Researcher: Which surface of the heme-degrading monooxygenase IsdG, from Bacillota, does this 72-residue minibinder cover?

The target sequence is: MFIETKKFTVKKGYAENIINKFSRPRNEDDTNERKKPQGLIDVTIMQKLRKEEHEEVIVMFRWESQEDHKNFKLSDAHKEGHKNKGEKPDFIINVSVDMYDVKHINM

The starting binder is: MSEMEKLALKIREVYYSDEYNYDEIYKLAEKLGKIIKGVDAYLLLSILSDPDVSKKQFDRVYEEFIEVIKKQ

Modelled complex:
């Protein structure tokens, strides 16, 4: 199991923008870029509860394997989903991307 | 400079351009992914080609990636 996390640090009041970006309803505009990729288990979106000057949202992608993540990143569907990424929103202060190999799950 | 290093430099140039274009990053990363070896190099490339990666993380990972591919 392979996990990718994206930690967004945003200006106060803007966590909803990140949450909405990654949780868009499938039934409103179910394009190819919205279909569940092969090997993606789920996406978990979490907002930090502790109140600070900035807000923090983690988007966690769970994959069956690293190969499935690699195949998605190289796919035409992934490319189409990121077309026109020419402008960065001013409310995003920082993004940290991390990847993990899952060694153990206690059940 | 090796072909791997040339492709990595082009990714960095596009990343820092005023007209950031993920399609160009993706094409460069696809070429580079076909010639690099090993899980470590792929993980670093995955971060360099991430559409959301911050400049701070990109810079740190870029230097690490260059060191890894010089050994190949």
């Amino acid at each position: 199991m392979f996990i990718e996390t994206k930690k967004f640090t945003v200006k106060k009041g803007y966590a909803e923008n990140i949450i909405n970006k990654f949780s868009r309803p499938r039934n409103e505009d179910d394009t190819n870029e919205r279909k569940k990729p092969q090997g993606l288990i789920d996406v978990t979106i979490m907002q930090k509860l502790r109140k600070e000057e900035h807000e923090e949202v983690i988007v966690m992608f769970r994959w069956e394997s690293q190969e499935d993540h690699k195949n998605f990143k190289l796919s035409d569907a992934h490319k189409e989903g990121h077309k026109n990424k020419g402008e960065k929103p001013d409310f995003i202060i920082n993004v940290s991307v991390d990847m993990y190999d899952v060694k153990h799950i206690n059940m | 400079m090796s072909e791997m290093e040339k492709l990595a430099l082009k990714i960095r140039e596009v990343y820092y351009s005023d007209e950031y274009n993920y399609d160009e990053i993706y094409k460069l990363a696809e070429k580079l992914g076909k010639i690099i070896k090993g899980v470590d190099a792929y993980l670093l490339l995955s971060i360099l080609s991430d559409p959301d990666v911050s400049k701070k993380q990109f810079d740190r990972v870029y230097e690490e990636f260059i060191e890894v591919i010089k050994k190949q």

Modeller: It covers a patch of beta strands and the neighbouring helices. The target's strands offer hydrophobic side chains such as Phe2, Phe8, Val97 and Met99, while its helical side carries Leu74, His78, His82 and several lysines. The structures and binding outcomes all come from evaluating computed models, with nothing measured. Each step edits the running best and is compared with it.

Researcher: What does p.Val39Glu do?

Modeller: It gives a predicted gain and is carried forward. In binder helix 3, valine and glutamate alike only graze target Gln66. Elsewhere, binder Tyr26 gains contact with target His78, while binder Tyr20 leaves target Lys85 and binder Ser54 loses its hydrogen bond to target Asn94. Glutamate may suit a polar neighbour better, but the contacts offer no clear explanation.

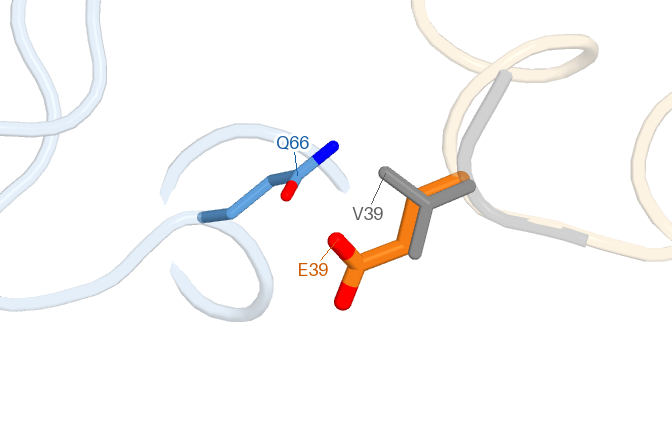
Binder p.Val39Glu beside target Gln66, with the old side chain gray, the new one orange and the target blue. These views use one predicted model apiece and draw its polar contacts as dashes; the discussion ignores those that don't recur across predictions.

Researcher: And p.Gln57Asn, in helix 4?

Modeller: That ranks far worse, so glutamine stays. Binder Gln57 lies against target Ser96 and Val97 and hydrogen-bonds to the Val97 backbone. Asparagine has the same amide on a shorter arm and may fit that strand less well, but this variant cannot be placed reliably, so its contacts are unknown.

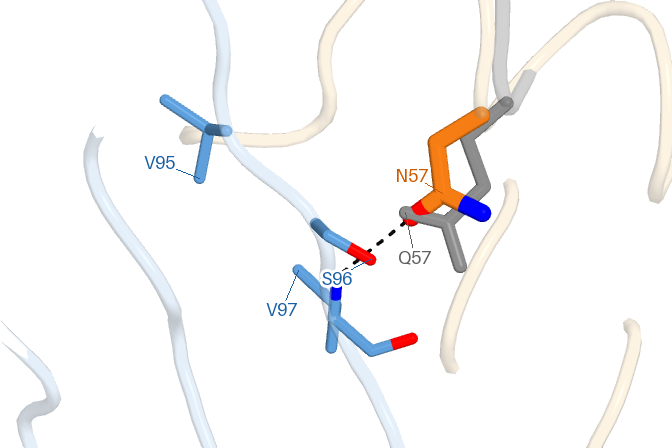
Binder p.Gln57Asn with target Val95, Ser96 and Val97.

Researcher: How does p.Asp52Pro fare?

Modeller: The modelled interaction gets weaker, and the edit is dropped. In the binder loop after helix 3, Asp52 forms salt bridges with target Lys6 and Lys21 and rests on target Phe8. Proline removes the charge and restricts the backbone. Either could matter, though the resulting complex is too uncertain to say.

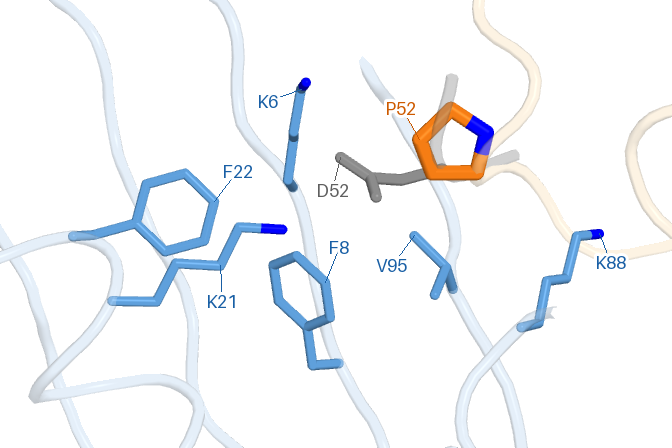
Binder p.Asp52Pro near target Lys6, Phe8 and Lys21.

Researcher: What about p.Tyr42Leu, in helix 3?

Modeller: It is a predicted loss, leaving the running best unchanged. Binder Tyr42 leans on target Gln66 and Lys70, hydrogen-bonding to target His69 and the Lys70 backbone. Leucine yields no dependable binding arrangement. My tentative inference is that this surface suits a broad aromatic ring better than a branched aliphatic group.

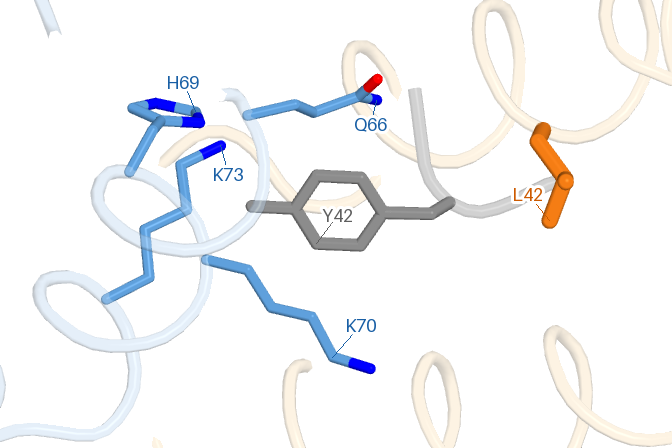
Binder p.Tyr42Leu with target Gln66, His69, Lys70 and Lys73.

Researcher: What happens with p.Tyr26His, in helix 2?

Modeller: It ranks better and becomes the running best. Tyrosine sits against target His78, Lys79 and His82. The smaller histidine keeps the Lys79 contact, touches target Ser75 and hydrogen-bonds to the backbone of target Lys73 and Ser75. Binder Tyr22 also gains a hydrogen bond to target His78. Histidine's ring nitrogens seem well suited to the exposed backbone where a target helix ends.

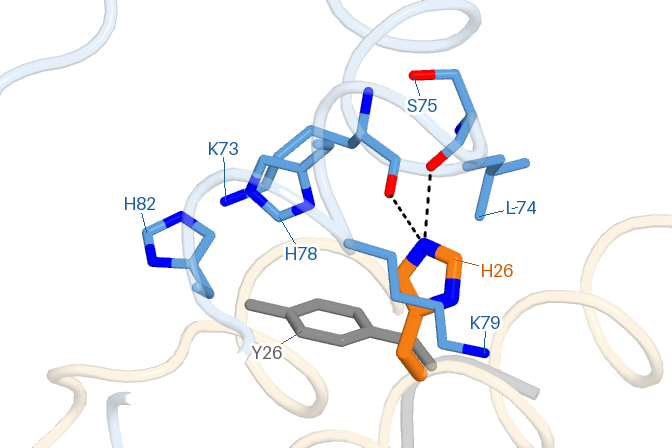
Binder p.Tyr26His among target Lys73, Ser75, His78, Lys79 and His82.

Researcher: And p.Asp50Glu, in the loop after helix 3?

Modeller: That is expected to reduce affinity and is not kept. Either acid pairs with target Lys6 and Lys73, touches target Val97 and sits near the like charge of target Glu4. However, binder Asp52 loses target Lys6 and Phe8, and binder His26 loses its bond to the target Ser75 backbone. The extra methylene may preserve the local salt bridges only by displacing the loop.

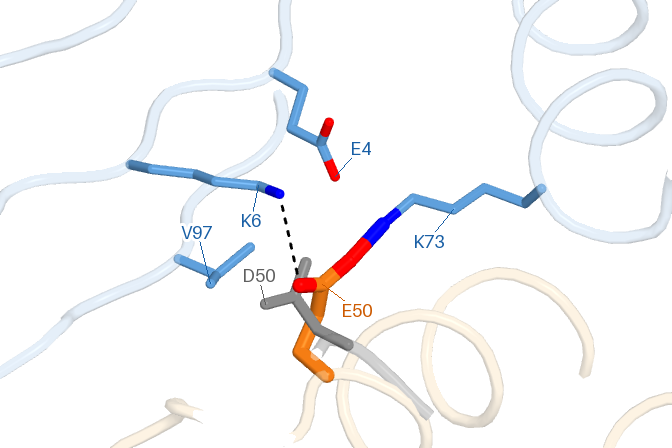
Binder p.Asp50Glu with target Glu4, Lys6, Lys73 and Val97.

Researcher: How does the combination p.Glu30Lys/p.Tyr42Trp/p.Ser54Gly do?

Modeller: The modelled interaction gets stronger, and all three edits are carried forward. In binder helix 2, Glu30 sits near the negative target Asp76, whereas lysine removes that repulsion and just brushes target Leu74. Binder Trp42 keeps tyrosine's contact with target Lys70 and extends to Leu74. In the binder loop, Gly54 gives up serine's packing against target Asn94 and Val95 but hydrogen-bonds to Val95, backbone to backbone. Binder Leu43 loses target Phe2. Since the edits arrive together, none can be credited alone.

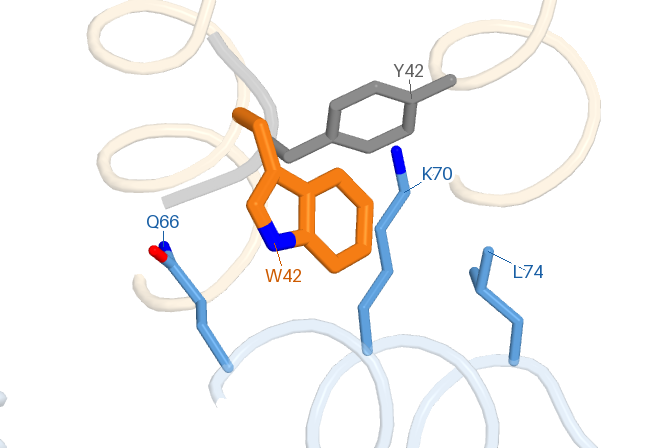
Binder p.Tyr42Trp with target Gln66, Lys70 and Leu74.

Researcher: What does p.Gln57Asn do on this new background?

Modeller: It ranks worse, so Gln57 stays. This time asparagine has a readable position: it retains target Ser96 and the hydrogen bond to the target Val97 backbone, but no longer packs against Val97. Binder Leu43 regains target Phe2. Glutamine's extra length probably lets it bond and pack at once.

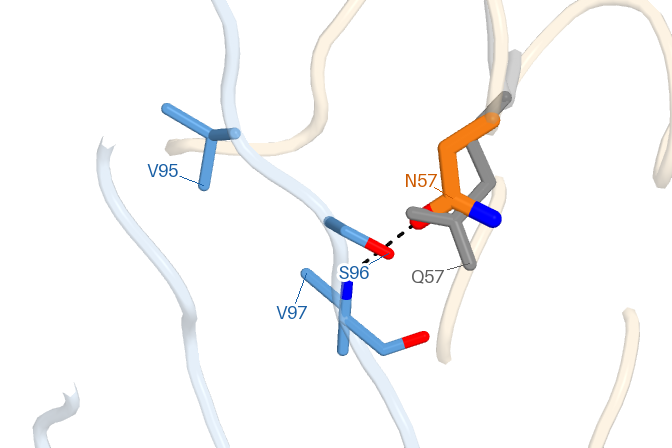
Binder p.Gln57Asn beside the target strand at Val95, Ser96 and Val97.

Researcher: What comes of p.Asp23Ser/p.His26Ser/p.Asp50Glu?

Modeller: This step brings a predicted loss and is discarded. In binder helix 2, Asp23 skims target Lys79, while His26 contacts target Leu74 and Lys79 and bonds to the Leu74 backbone. Neither serine holds a lasting contact. Binder Glu50 keeps aspartate's partners, but binder Asp52 loses target Lys6, Phe8 and Lys21. New contacts from binder Asp52 to target Val95 and binder Leu43 to target Phe2 apparently fail to compensate. The loop disturbance echoes p.Asp50Glu alone, though the serines may contribute.

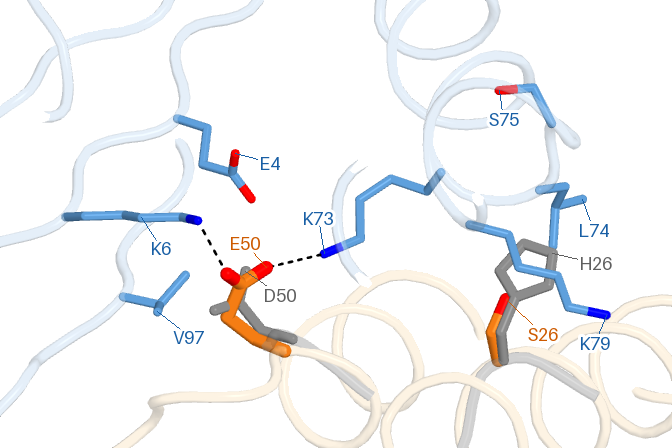
Binder p.His26Ser/p.Asp50Glu with target Lys6, Lys73, Leu74, Lys79 and Val97.

Researcher: And p.Gly33Ser, in helix 2?

Modeller: It is expected to enhance affinity and joins the running best. Glycine has no persistent contact, whereas serine reaches target Leu74. Binder Lys30 also forms a salt bridge with target Asp76. A small side chain plausibly fills a gap, and replacing flexible glycine may steady the helix.

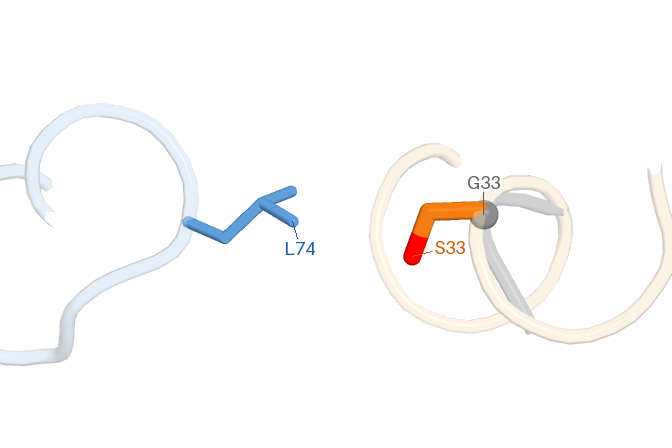
Binder p.Gly33Ser next to target Leu74.

Researcher: What is the effect of p.Ile47Leu, in helix 3?

Modeller: The ranking is about the same, and isoleucine is retained. Both isomers touch target Met99. Leucine adds target Val97, but binder Asp50 loses its own Val97 contact and binder Gln57 loses target Ser96. The packing looks redistributed, with little net benefit.

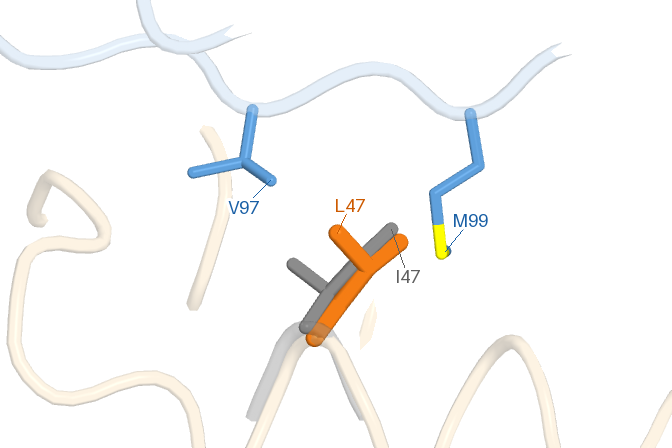
Binder p.Ile47Leu with target Val97 and Met99.

Researcher: How about p.Asp50Leu?

Modeller: The modelled interaction weakens, so aspartate remains. Leucine lies against target Lys6 and Val97 and avoids the repulsion from target Glu4, but gives up the salt bridges to target Lys6 and Lys73. Binder Tyr22 and Pro51 also lose packing against target His78, and binder Ile47 leaves target Met99. Pairing with the lysines appears to outweigh the cost of a nearby acid.

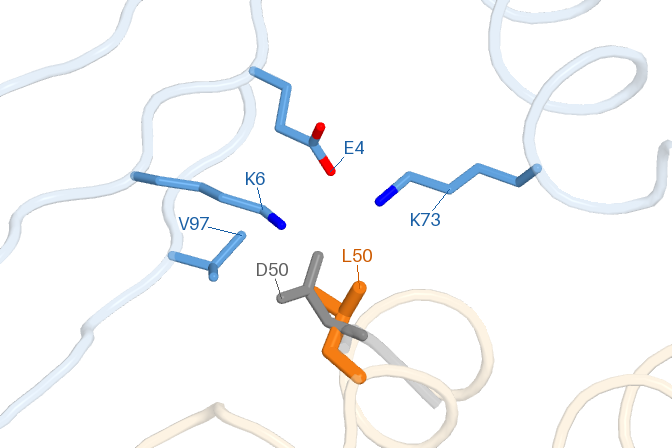
Binder p.Asp50Leu among target Glu4, Lys6, Lys73 and Val97.

Researcher: Where does p.Leu43Met, in helix 3, come out?

Modeller: Predicted affinity is essentially unchanged, and leucine stays. Binder Leu43 touches target Phe2 and Met99, while methionine keeps only Met99. Binder Glu39 also loses a hydrogen bond it makes to target Gln66 in the running best. Those losses hardly register, suggesting that either hydrophobic side chain serves.

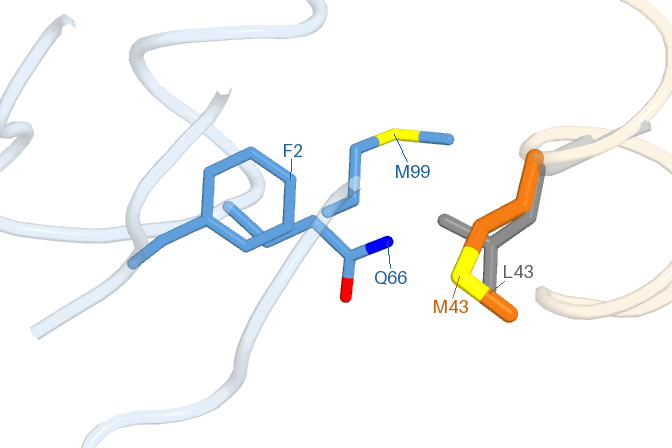
Binder p.Leu43Met with target Phe2, Gln66 and Met99.

Researcher: And p.Lys30Ile?

Modeller: It ranks about level and is not adopted. The salt bridge from binder Lys30 to target Asp76 gives way to a glancing contact with target Leu74. That bridge therefore seems to add little, as is common for charge pairs exposed to water.

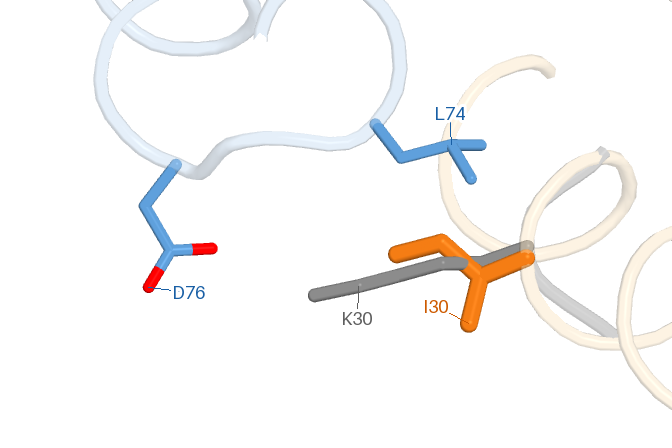
Binder p.Lys30Ile near target Leu74 and Asp76.

Researcher: What does p.Tyr22Arg do, in helix 2?

Modeller: There is no clear predicted gain or loss, so tyrosine is kept. Binder Tyr22 hydrogen-bonds to target His78 and nestles against it and target Lys79 and His82. Arginine retains only His82, and binder Pro51 loses target His78. The contacts do not explain why this is tolerated.

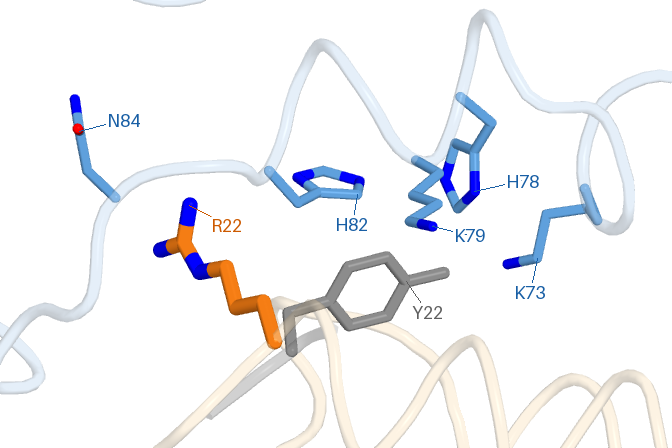
Binder p.Tyr22Arg with target His78, Lys79 and His82.

Researcher: How does p.Tyr20His/p.Asp50Ser/p.Gly54Tyr fare?

Modeller: It produces a large predicted loss and is set aside. All three positions lie in binder loops. Histidine at 20 touches target Gly86, where tyrosine touches target Lys88. Binder Ser50 loses aspartate's salt bridges and scarcely reaches target Lys73 and Val97. Binder Tyr54 spreads over target Lys88 and Ile92 through Val95, exchanging glycine's backbone bond to Val95 for a bond to the Ile92 backbone. Binder Tyr22, Pro51 and Asp52 lose target Lys79, His78 and Phe8, respectively. Removing the charge at 50 is a plausible contributor, given p.Asp50Leu, but the effects cannot be separated.

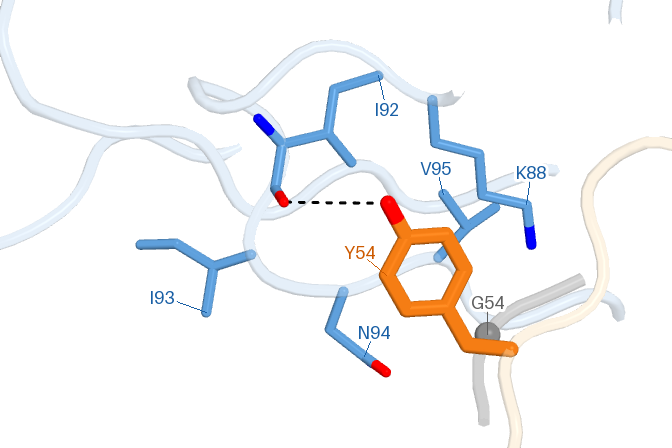
Binder p.Gly54Tyr with target Lys88, Ile92, Ile93, Asn94 and Val95.

Researcher: Which design is best overall?

Modeller: The one carrying p.Tyr26His/p.Glu30Lys/p.Gly33Ser/p.Val39Glu/p.Tyr42Trp/p.Ser54Gly. It ranks far better than the start, and its interface is predicted with confidence.

Its sequence is: MSEMEKLALKIREVYYSDEYNYDEIHKLAKKLSKIIKGEDAWLLLSILSDPDVGKKQFDRVYEEFIEVIKKQ

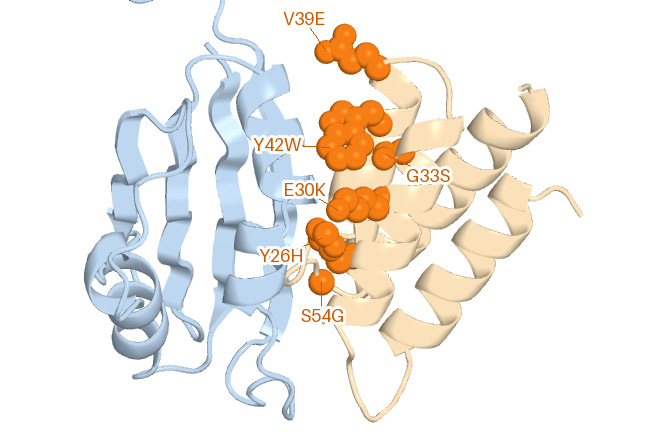
The whole final complex, with the target pale blue, the binder pale orange and side chains that differ from the start as orange spheres.

Researcher: So what does this target want from a binder?

Modeller: The predictions favor short acids in the binder loop: Asp50 between target Lys6 and Lys73, and Asp52 between target Lys6 and Lys21. Along the target strand, they favor binder Gln57, long enough to pack against target Val97 while bonding to its backbone. Binder Gly54 bonds to the same strand, although its separate value is untested.

On the helical side, they favor binder His26 for bonding to the backbone around target Leu74 and Ser75, a small Ser33 against Leu74, and Glu39 near target Gln66. An aromatic ring at binder position 42 appears to suit the surface around target Lys70. Binder positions 43 and 47 cover target Met99 and tolerate the similar hydrophobic side chains tried. Binder position 22 accepts tyrosine or arginine, and 30 accepts lysine or isoleucine, neither of which places an acid beside target Asp76.

In the binder, the predictions argue against lengthening or neutralising Asp50, putting proline at 52, shortening Gln57, or replacing the ring at 42 with leucine.